# Mutations in a minibinder against a Desulfovibrionaceae immunity protein

Target, an immunity protein from Desulfovibrionaceae: MAGENYSQRLERKFVDIVAMRMEEDNLKKGQFAVKVWPELSGNAAATKWAQIRSKTYHTGKPQSVTIADASRMALALGDDLGYLLSVAKRELDKEIRKGIR

Starting binder: QSLLDFIEILLKELEDDEDDVDWLEDLAKDLGDPSGREEIKKVIGLPDEESYEFEIFVEFFREQVEKNKGKSKQEKIKDYKEFLTEQIKALEAQ

Modelled complex:
């Protein structure tokens, strides 16, 4: 499986930060998903969130995250998209300096 | 994107959180309805050429939900994990 470039890794780190914040806020996956996509049915929203978090075995290509969806995630957490991206960037840059993949 | 990826996601979600057994059963109910099924197909980005295999999976999945009626949550979790694993193996063998 080919390795991810910096931008793909940043996207994954952002998703990880959002998931961690969801857990810190005691939101279940489905509760969070419907806040992010209130226009979807509950099960469709939950499926979309699961796909975004997923590292798929068979395609090797995780689901892309649009800026619109990233903004929806930040809003659902009651937070700022720019801040969450800066946190993800700092964490990824630290991992790269330490040689952590 | 593929049907295999979707099934792997369901299995991993169930492995991560046992409360997802309720979500799986609700999902199976939605997949029994054509409009709900089409919504899920769109969300997972299912290509048209996989639609037939997806319909077969949905049929088996809903049968498994019927088989699991009346079982304890722990029995359901075990049987759903086995079901999803068997579906993955069957598709990989094709």
């Amino acid at each position: 499986m080919a390795g991810e470039n910096y931008s793909q890794r940043l996207e994954r780190k952002f998703v990880d930060i959002v998931a961690m914040r969801m857990e810190e806020d005691n939101l279940k996956k489905g509760q969070f998903a419907v806040k992010v996509w209130p226009e979807l049915s509950g099960n469709a929203a939950a499926t979309k969130w699961a796909q975004i978090r997923s590292k798929t075995y068979h395609t090797g290509k995780p689901q892309s995250v649009t800026i619109a969806d990233a903004s929806r995630m930040a809003l659902a957490l009651g937070d700022d998209l720019g801040y969450l991206l800066s946190v993800a960037k700092r964490e990824l840059d630290k991992e790269i300096r330490k040689g952590i993949r | 994107q593929s049907l295999l990826d979707f099934i792997e996601i369901l299995l991993k979600e169930l492995e991560d959180d046992e409360d997802d057994v309720d979500w799986l059963e609700d999902l199976a109910k939605d997949l029994g309805d054509p409009s709900g099924r089409e919504e899920i197909k769109k969300v997972i980005g299912l290509p048209d050429e996989e639609s037939y295999e997806f319909e077969i999976f949905v049929e088996f999945f809903r049968e498994q939900v019927e088989k699991n009626k009346g079982k304890s949550k722990q029995e359901k979790i075990k049987d759903y994990k086995e079901f999803l694993t068997e579906q993955i193996k069957a598709l990989e063998a094709q």

All structures and binding outcomes described here were computed, and none was measured.

Variant 1. The mutation D26->S was made in the binder's second helix, where D26 formed a backbone hydrogen bond with target N43. Predicted affinity increased, and this variant became the current lead. S26 kept the backbone bond and added a further hydrogen bond to N43, suggesting that a small hydroxyl suited the target's amide better than a carboxylate did.

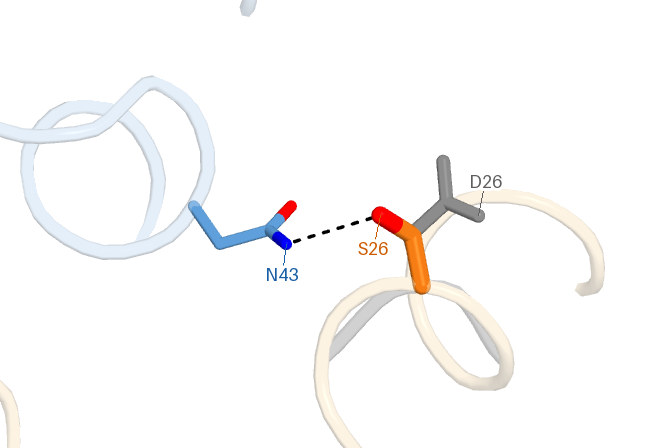
D26->S beside target N43, with the old side chain gray, the new one orange and the target blue, as in all close-ups. Here and below, any dashes link polar atoms that lie close in one sampled model; a bond that most other predictions lack is treated as absent in the text.

Variant 2. Q1->V, L4->F, E13->G and I44->F were combined. Q1 had no stable contact, L4 lay against target H58, and I44 against Q51. E13 formed salt bridges with target K29 and R53 and touched A50. Predicted affinity fell sharply, and the lead was retained. No reliable binding arrangement emerged. Glycine cannot form salt bridges and tends to destabilize helices, but its effect could not be separated from the others.

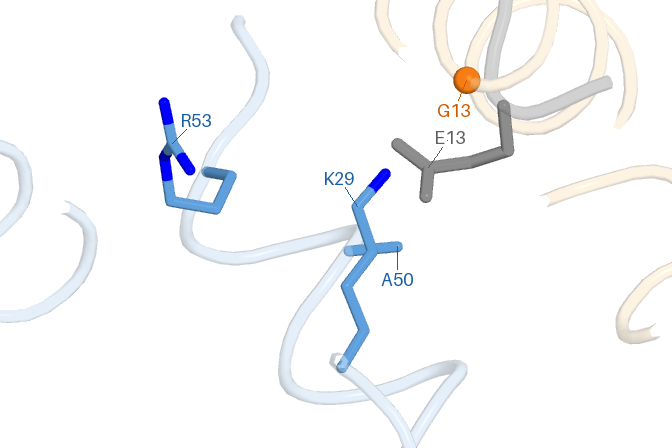
E13->G with target K29, A50 and R53.

Variant 3. D5->N removed a charge from the first helix, where D5 touched target Y57 and H58 and hydrogen-bonded to T59 and the H58 backbone. The mutation was computed to be neutral and was not kept. N5 only grazed this region, so the aspartate's hydrogen bonds appeared dispensable.

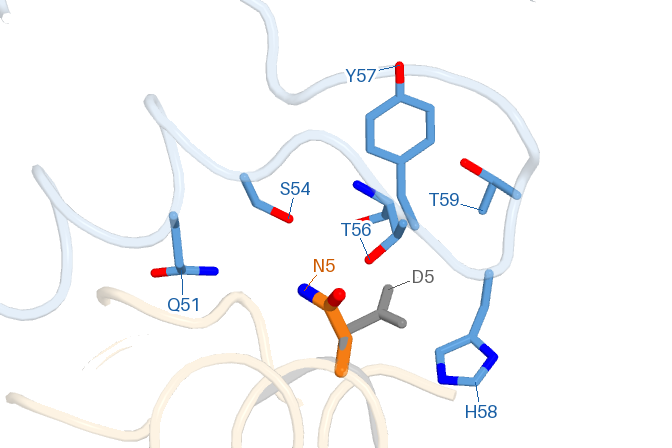
D5->N near target T56, Y57, H58 and T59.

Variant 4. This variant carried E8->M, I9->A, L27->V and E92->V. E8 had hydrogen-bonded to target H58, which E92 brushed; I9 had rested against A50, Q51 and S54, and L27 against N43. The set was computed to be unfavorable and was dropped. M8 and V92 met target Y57, V27 still touched N43, and A9 reached only A50. Reduced nonpolar coverage at position 9 was one plausible cause.

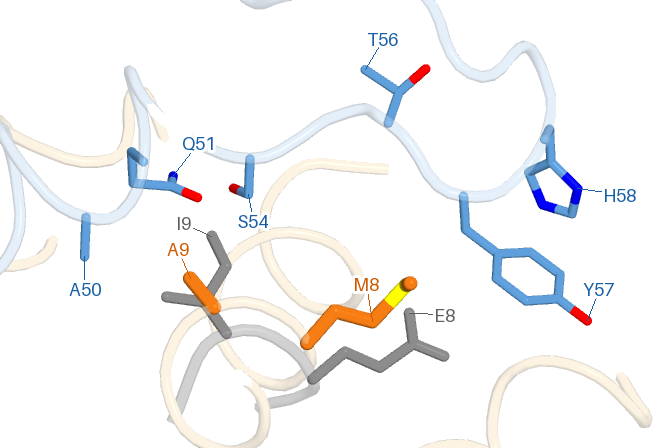
I9->A and E8->M with target A50, Q51, S54, Y57 and H58.

Variant 5. D5->L, W23->H, E39->W and I44->H spanned three helices. D5 had contacted the target's Y57–T59 loop, and I44 its Q51. W23 had hydrogen-bonded to target N43 and covered A46, while E39 had hydrogen-bonded to S41, backbone included, and touched A44. A large decrease in predicted affinity left the lead unchanged. The complex could not be modelled with confidence, so new contacts offered no explanation.

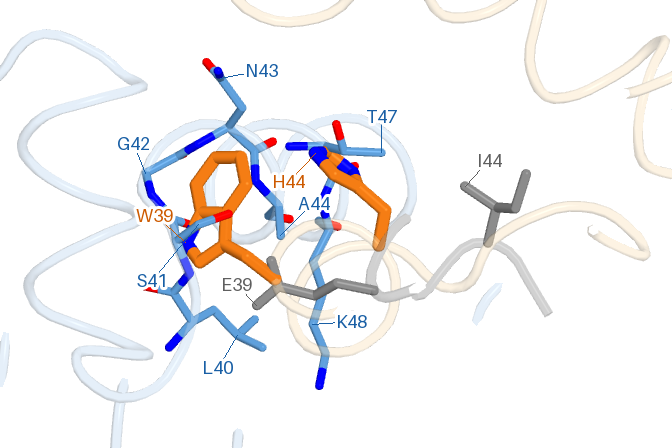
I44->H and E39->W laid onto the earlier design's pose, near target S41, A44, T47 and K48.

Variant 6. F6->L, E13->A, E39->D and E92->D each shortened a side chain. F6 had lain against target T47, E13 had paired with K29 and R53, E39 had bonded to S41, and E92 had skimmed H58. The combination was computed to be strongly unfavorable and was discarded. L6, A13 and D39 kept only faint contact with T47, K29 and S41, respectively, and D92 had no stable partner. Aspartate preserved the charge at position 39 but perhaps lacked the reach, although no mutation was isolated.

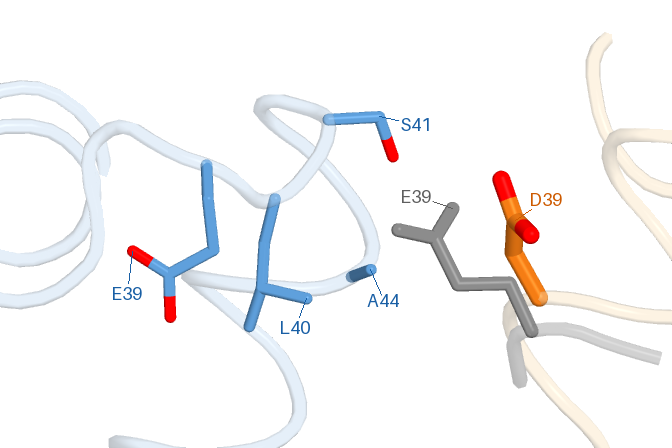
E39->D with target L40, S41 and A44.

Variant 7. Q1->N, L4->Q, E13->N and E39->I were introduced together. Q1 had no regular partner, whereas L4 touched target H58, E13 paired with K29 and R53, and E39 bonded to S41. Predicted affinity decreased steeply, and the lead stood. No dependable pose was found. Asparagine lacks the charge for salt bridges and isoleucine's side chain cannot hydrogen-bond, so either substitution may have contributed.

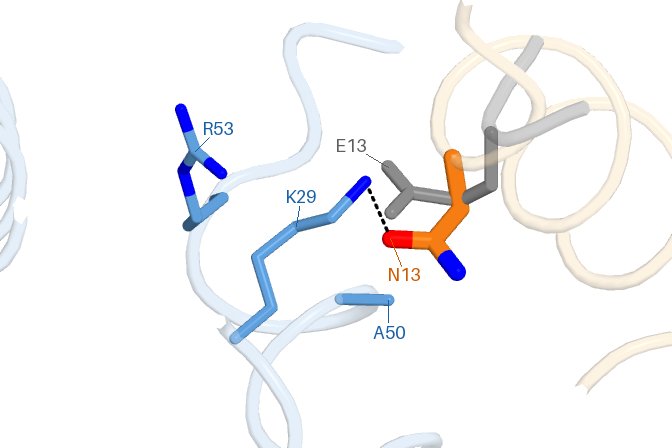
E13->N with target K29, A50 and R53.

Variant 8. K69->A altered a binder loop residue with no lasting target contact. Predicted affinity was essentially unchanged, and the mutation was not adopted. A69 also stayed clear of the target, consistent with a position outside the interface.

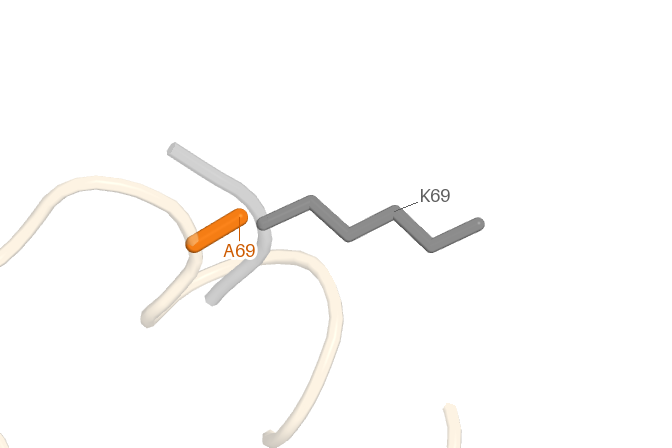
K69->A, with no target residue close enough to be drawn.

Variant 9. D5->P replaced the aspartate that bonded to target H58 and T59. The computed effect was negligible, and the lead remained. P5 touched only target T56, and binder E8 lost its contact with H58. These loop interactions again seemed to matter little, and proline was probably tolerated because it lay near the start of the helix.

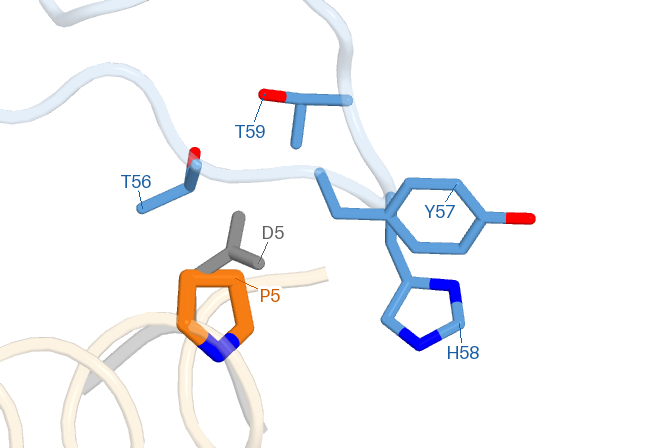
D5->P beside target T56, Y57, H58 and T59.

Variant 10. D30->E lengthened a second-helix residue that both hydrogen-bonded to target N43 and nestled against it. The mutation was computed to be unfavorable and was set aside. E30 bonded to target S41 as well as N43 but lost the close packing. The shorter acid's fit apparently counted for more than an added polar partner.

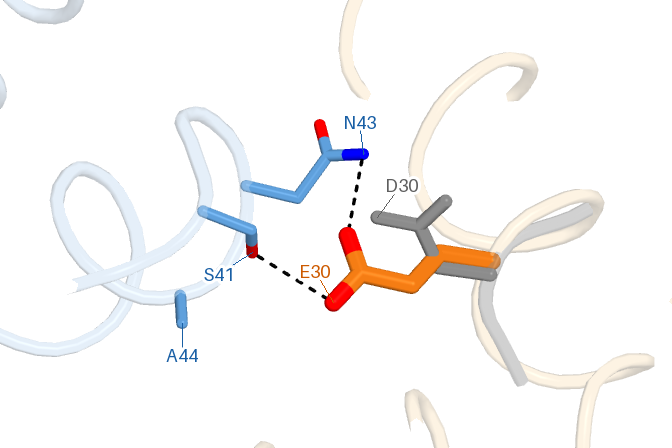
D30->E with target S41, N43 and A44.

Variant 11. D5->N was combined with K12->H, W23->F and E59->S. D5 had contacted the target's Y57–T59 loop, and W23 had bonded to N43 and covered A46; K12 and E59 had no persistent contacts. Predicted affinity rose, and all four mutations passed into the new current lead. H12 lay against target Y57, and F23 against N43 and A46, without tryptophan's hydrogen bond. N5 grazed Y57 and T59, while S59 remained out of contact. Because D5->N alone had been neutral, the new ring contacts were plausible contributors, though neither was tested separately.

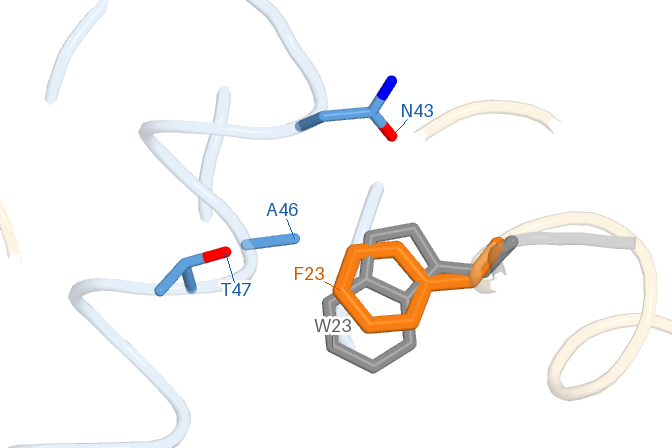
W23->F with target N43, A46 and T47.

Variant 12. Q1->S changed the binder's first residue, which lightly touched target T59 in the current lead. Predicted affinity held level, and the mutation was left out. S1 had no stable contact. Elsewhere, binder E8 met target H58 and V43 gained a backbone hydrogen bond to Q51, without evident benefit.

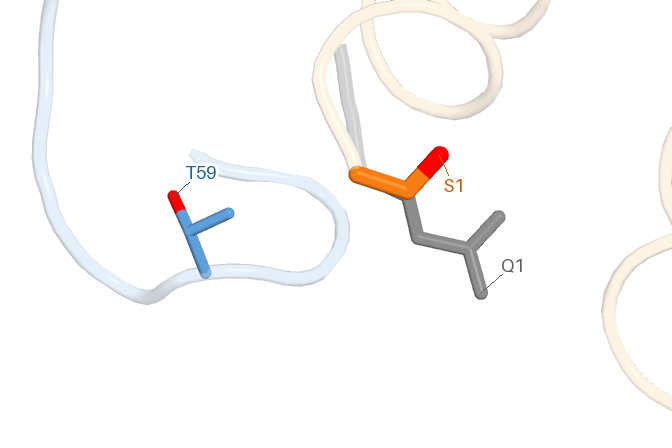
Q1->S near target T59.

Variant 13. E39->K reversed the charge of the third-helix residue that bonded to target S41 and touched A44. This was computed to be highly unfavorable, and E39 was retained. K39 made no lasting contact, and packing also loosened between binder F6 and target T47, and between binder L27 and D30 and target N43. A new salt bridge from binder D17 to target K28 did not compensate. Lysine's ammonium group cannot accept hydrogen bonds, so the carboxylate probably served as an anchor.

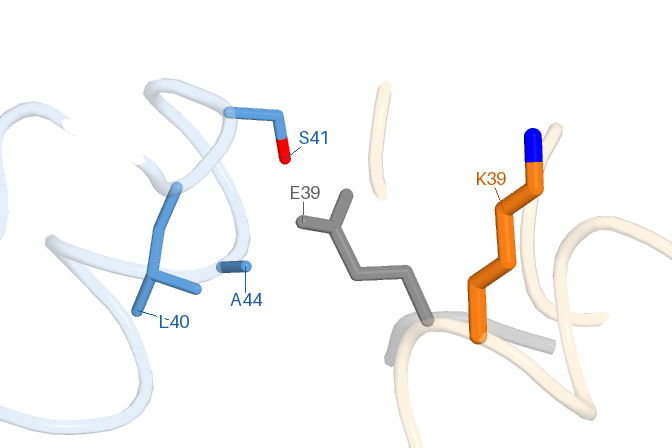
E39->K with target L40, S41 and A44.

Variant 14. E8->I replaced a first-helix glutamate that rested against target Y57. There was no appreciable change in predicted affinity, and the lead stayed as it was. I8 did not engage the target, implying that the original contact contributed little.

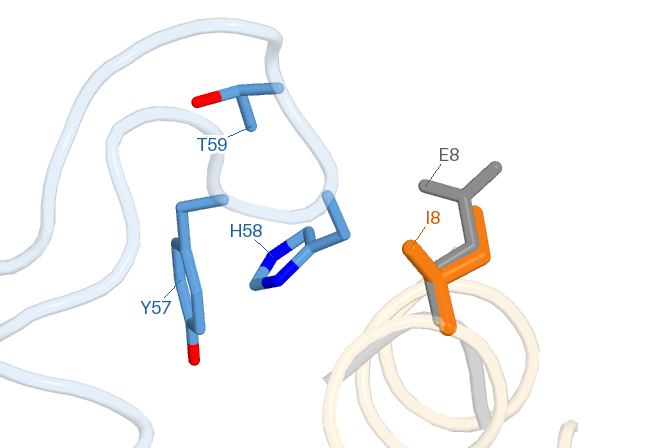
E8->I near target Y57, H58 and T59.

Variant 15. E39->M put an uncharged side chain of similar length in place of the glutamate bonded to target S41. Predicted affinity decreased, and the mutation was rejected. M39 fitted against target L40, S41 and A44 but formed no hydrogen bonds. Nonpolar contact and the absence of a positive charge may explain why it cost less than lysine, yet it did not replace the carboxylate.

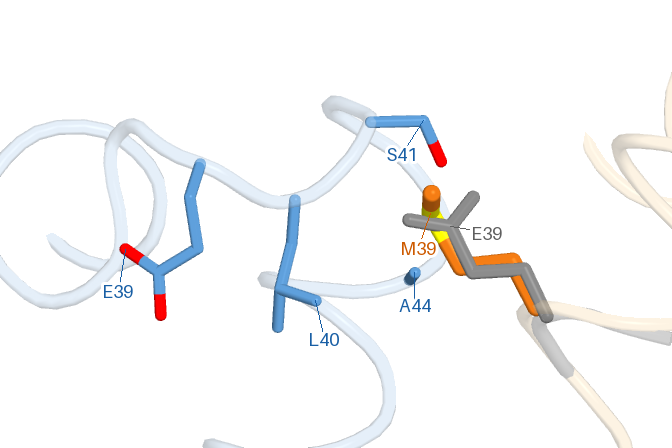
E39->M with target L40, S41 and A44.

Variant 16. L4->E, H12->N, L27->I and D30->W were made together. L4 had touched target T59, H12 had met Y57, and L27 and D30 had flanked N43, with D30 hydrogen-bonding to it. The set was computed to be markedly unfavorable and was not carried forward. Its placement on the target was uncertain. Tryptophan may have crowded a site where even glutamate fitted less well, but the other mutations could also have been responsible.

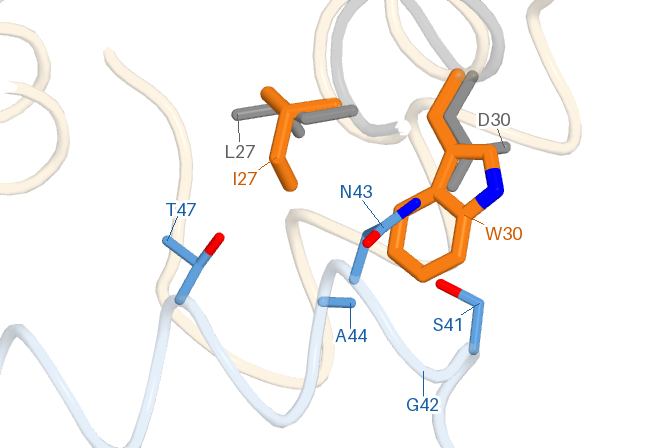
D30->W and L27->I laid onto the earlier design's pose, near target S41, N43, A44 and T47.

Variant 17. I9->V, F23->Y, I40->M and I44->L were all conservative mutations. I9 had contacted target A50, Q51 and S54; F23, N43 and A46; I40, A44; and I44, Q51. Predicted affinity stayed about the same, and the lead was kept. V9 held A50 and Q51, Y23 covered A46 and hydrogen-bonded to T47, M40 reached A44 and T47, and L44 still met Q51. Binder D19 lost its salt bridge to target K28. This face seemed to accept similar side chains, although gains and losses may have cancelled.

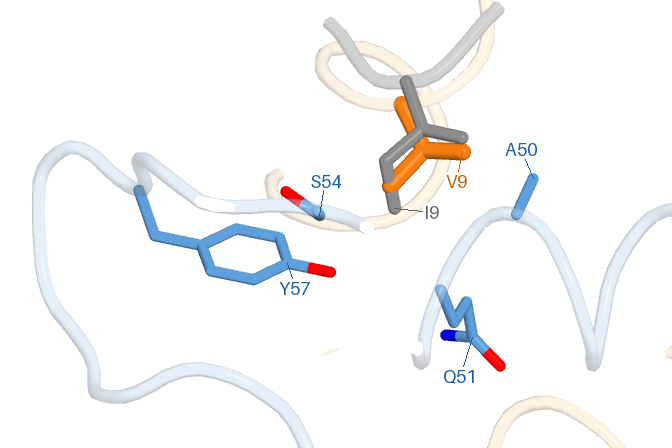
I9->V with target A50, Q51, S54 and Y57.

The best design overall was variant 11, which carried D5->N, K12->H, W23->F, D26->S and E59->S. Its interface was modelled with confidence, and its predicted affinity was far above that of the starting binder.

Final binder: QSLLNFIEILLHELEDDEDDVDFLESLAKDLGDPSGREEIKKVIGLPDEESYEFEIFVSFFREQVEKNKGKSKQEKIKDYKEFLTEQIKALEAQ

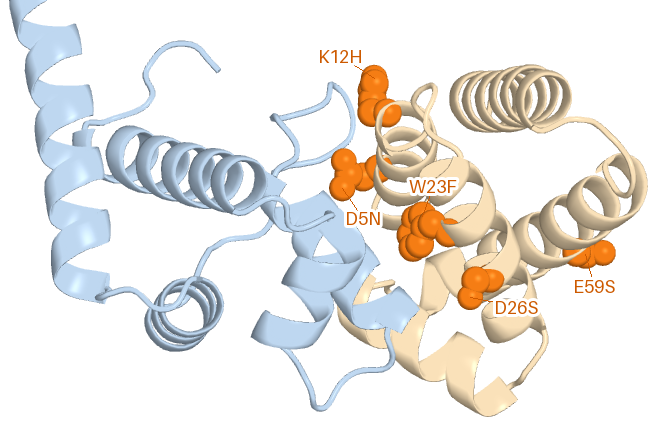
The final complex, with the target pale blue, the binder pale orange and the side chains that differ from the start as orange spheres.

The predictions favored a binder that covered the target's N43–Q51 helix with nonpolar side chains and placed polar groups precisely around it. Binder F6, I9, F23, L27, I40, V43 and I44 supplied that cover, and similar residues were tolerated together at positions 9, 23, 40 and 44. The clearest requirement was glutamate at binder position 39, hydrogen-bonding to target S41. Beside target N43, serine was preferred to aspartate at position 26, and aspartate to glutamate at position 30.

Acidic E13, D19 and D20 of the binder faced the basic patch of target K28, K29 and R53. Every variant lacking E13 was computed to be much worse, though each carried other mutations. H12 against target Y57 was favored only as part of a set, while binder positions 1, 5, 8 and 69 were indifferent to the single mutations tried. The predictions argued against a positive or nonpolar residue at position 39 and a longer side chain at 30, and, less directly, against removing the charge at 13 or trimming position 9 to alanine.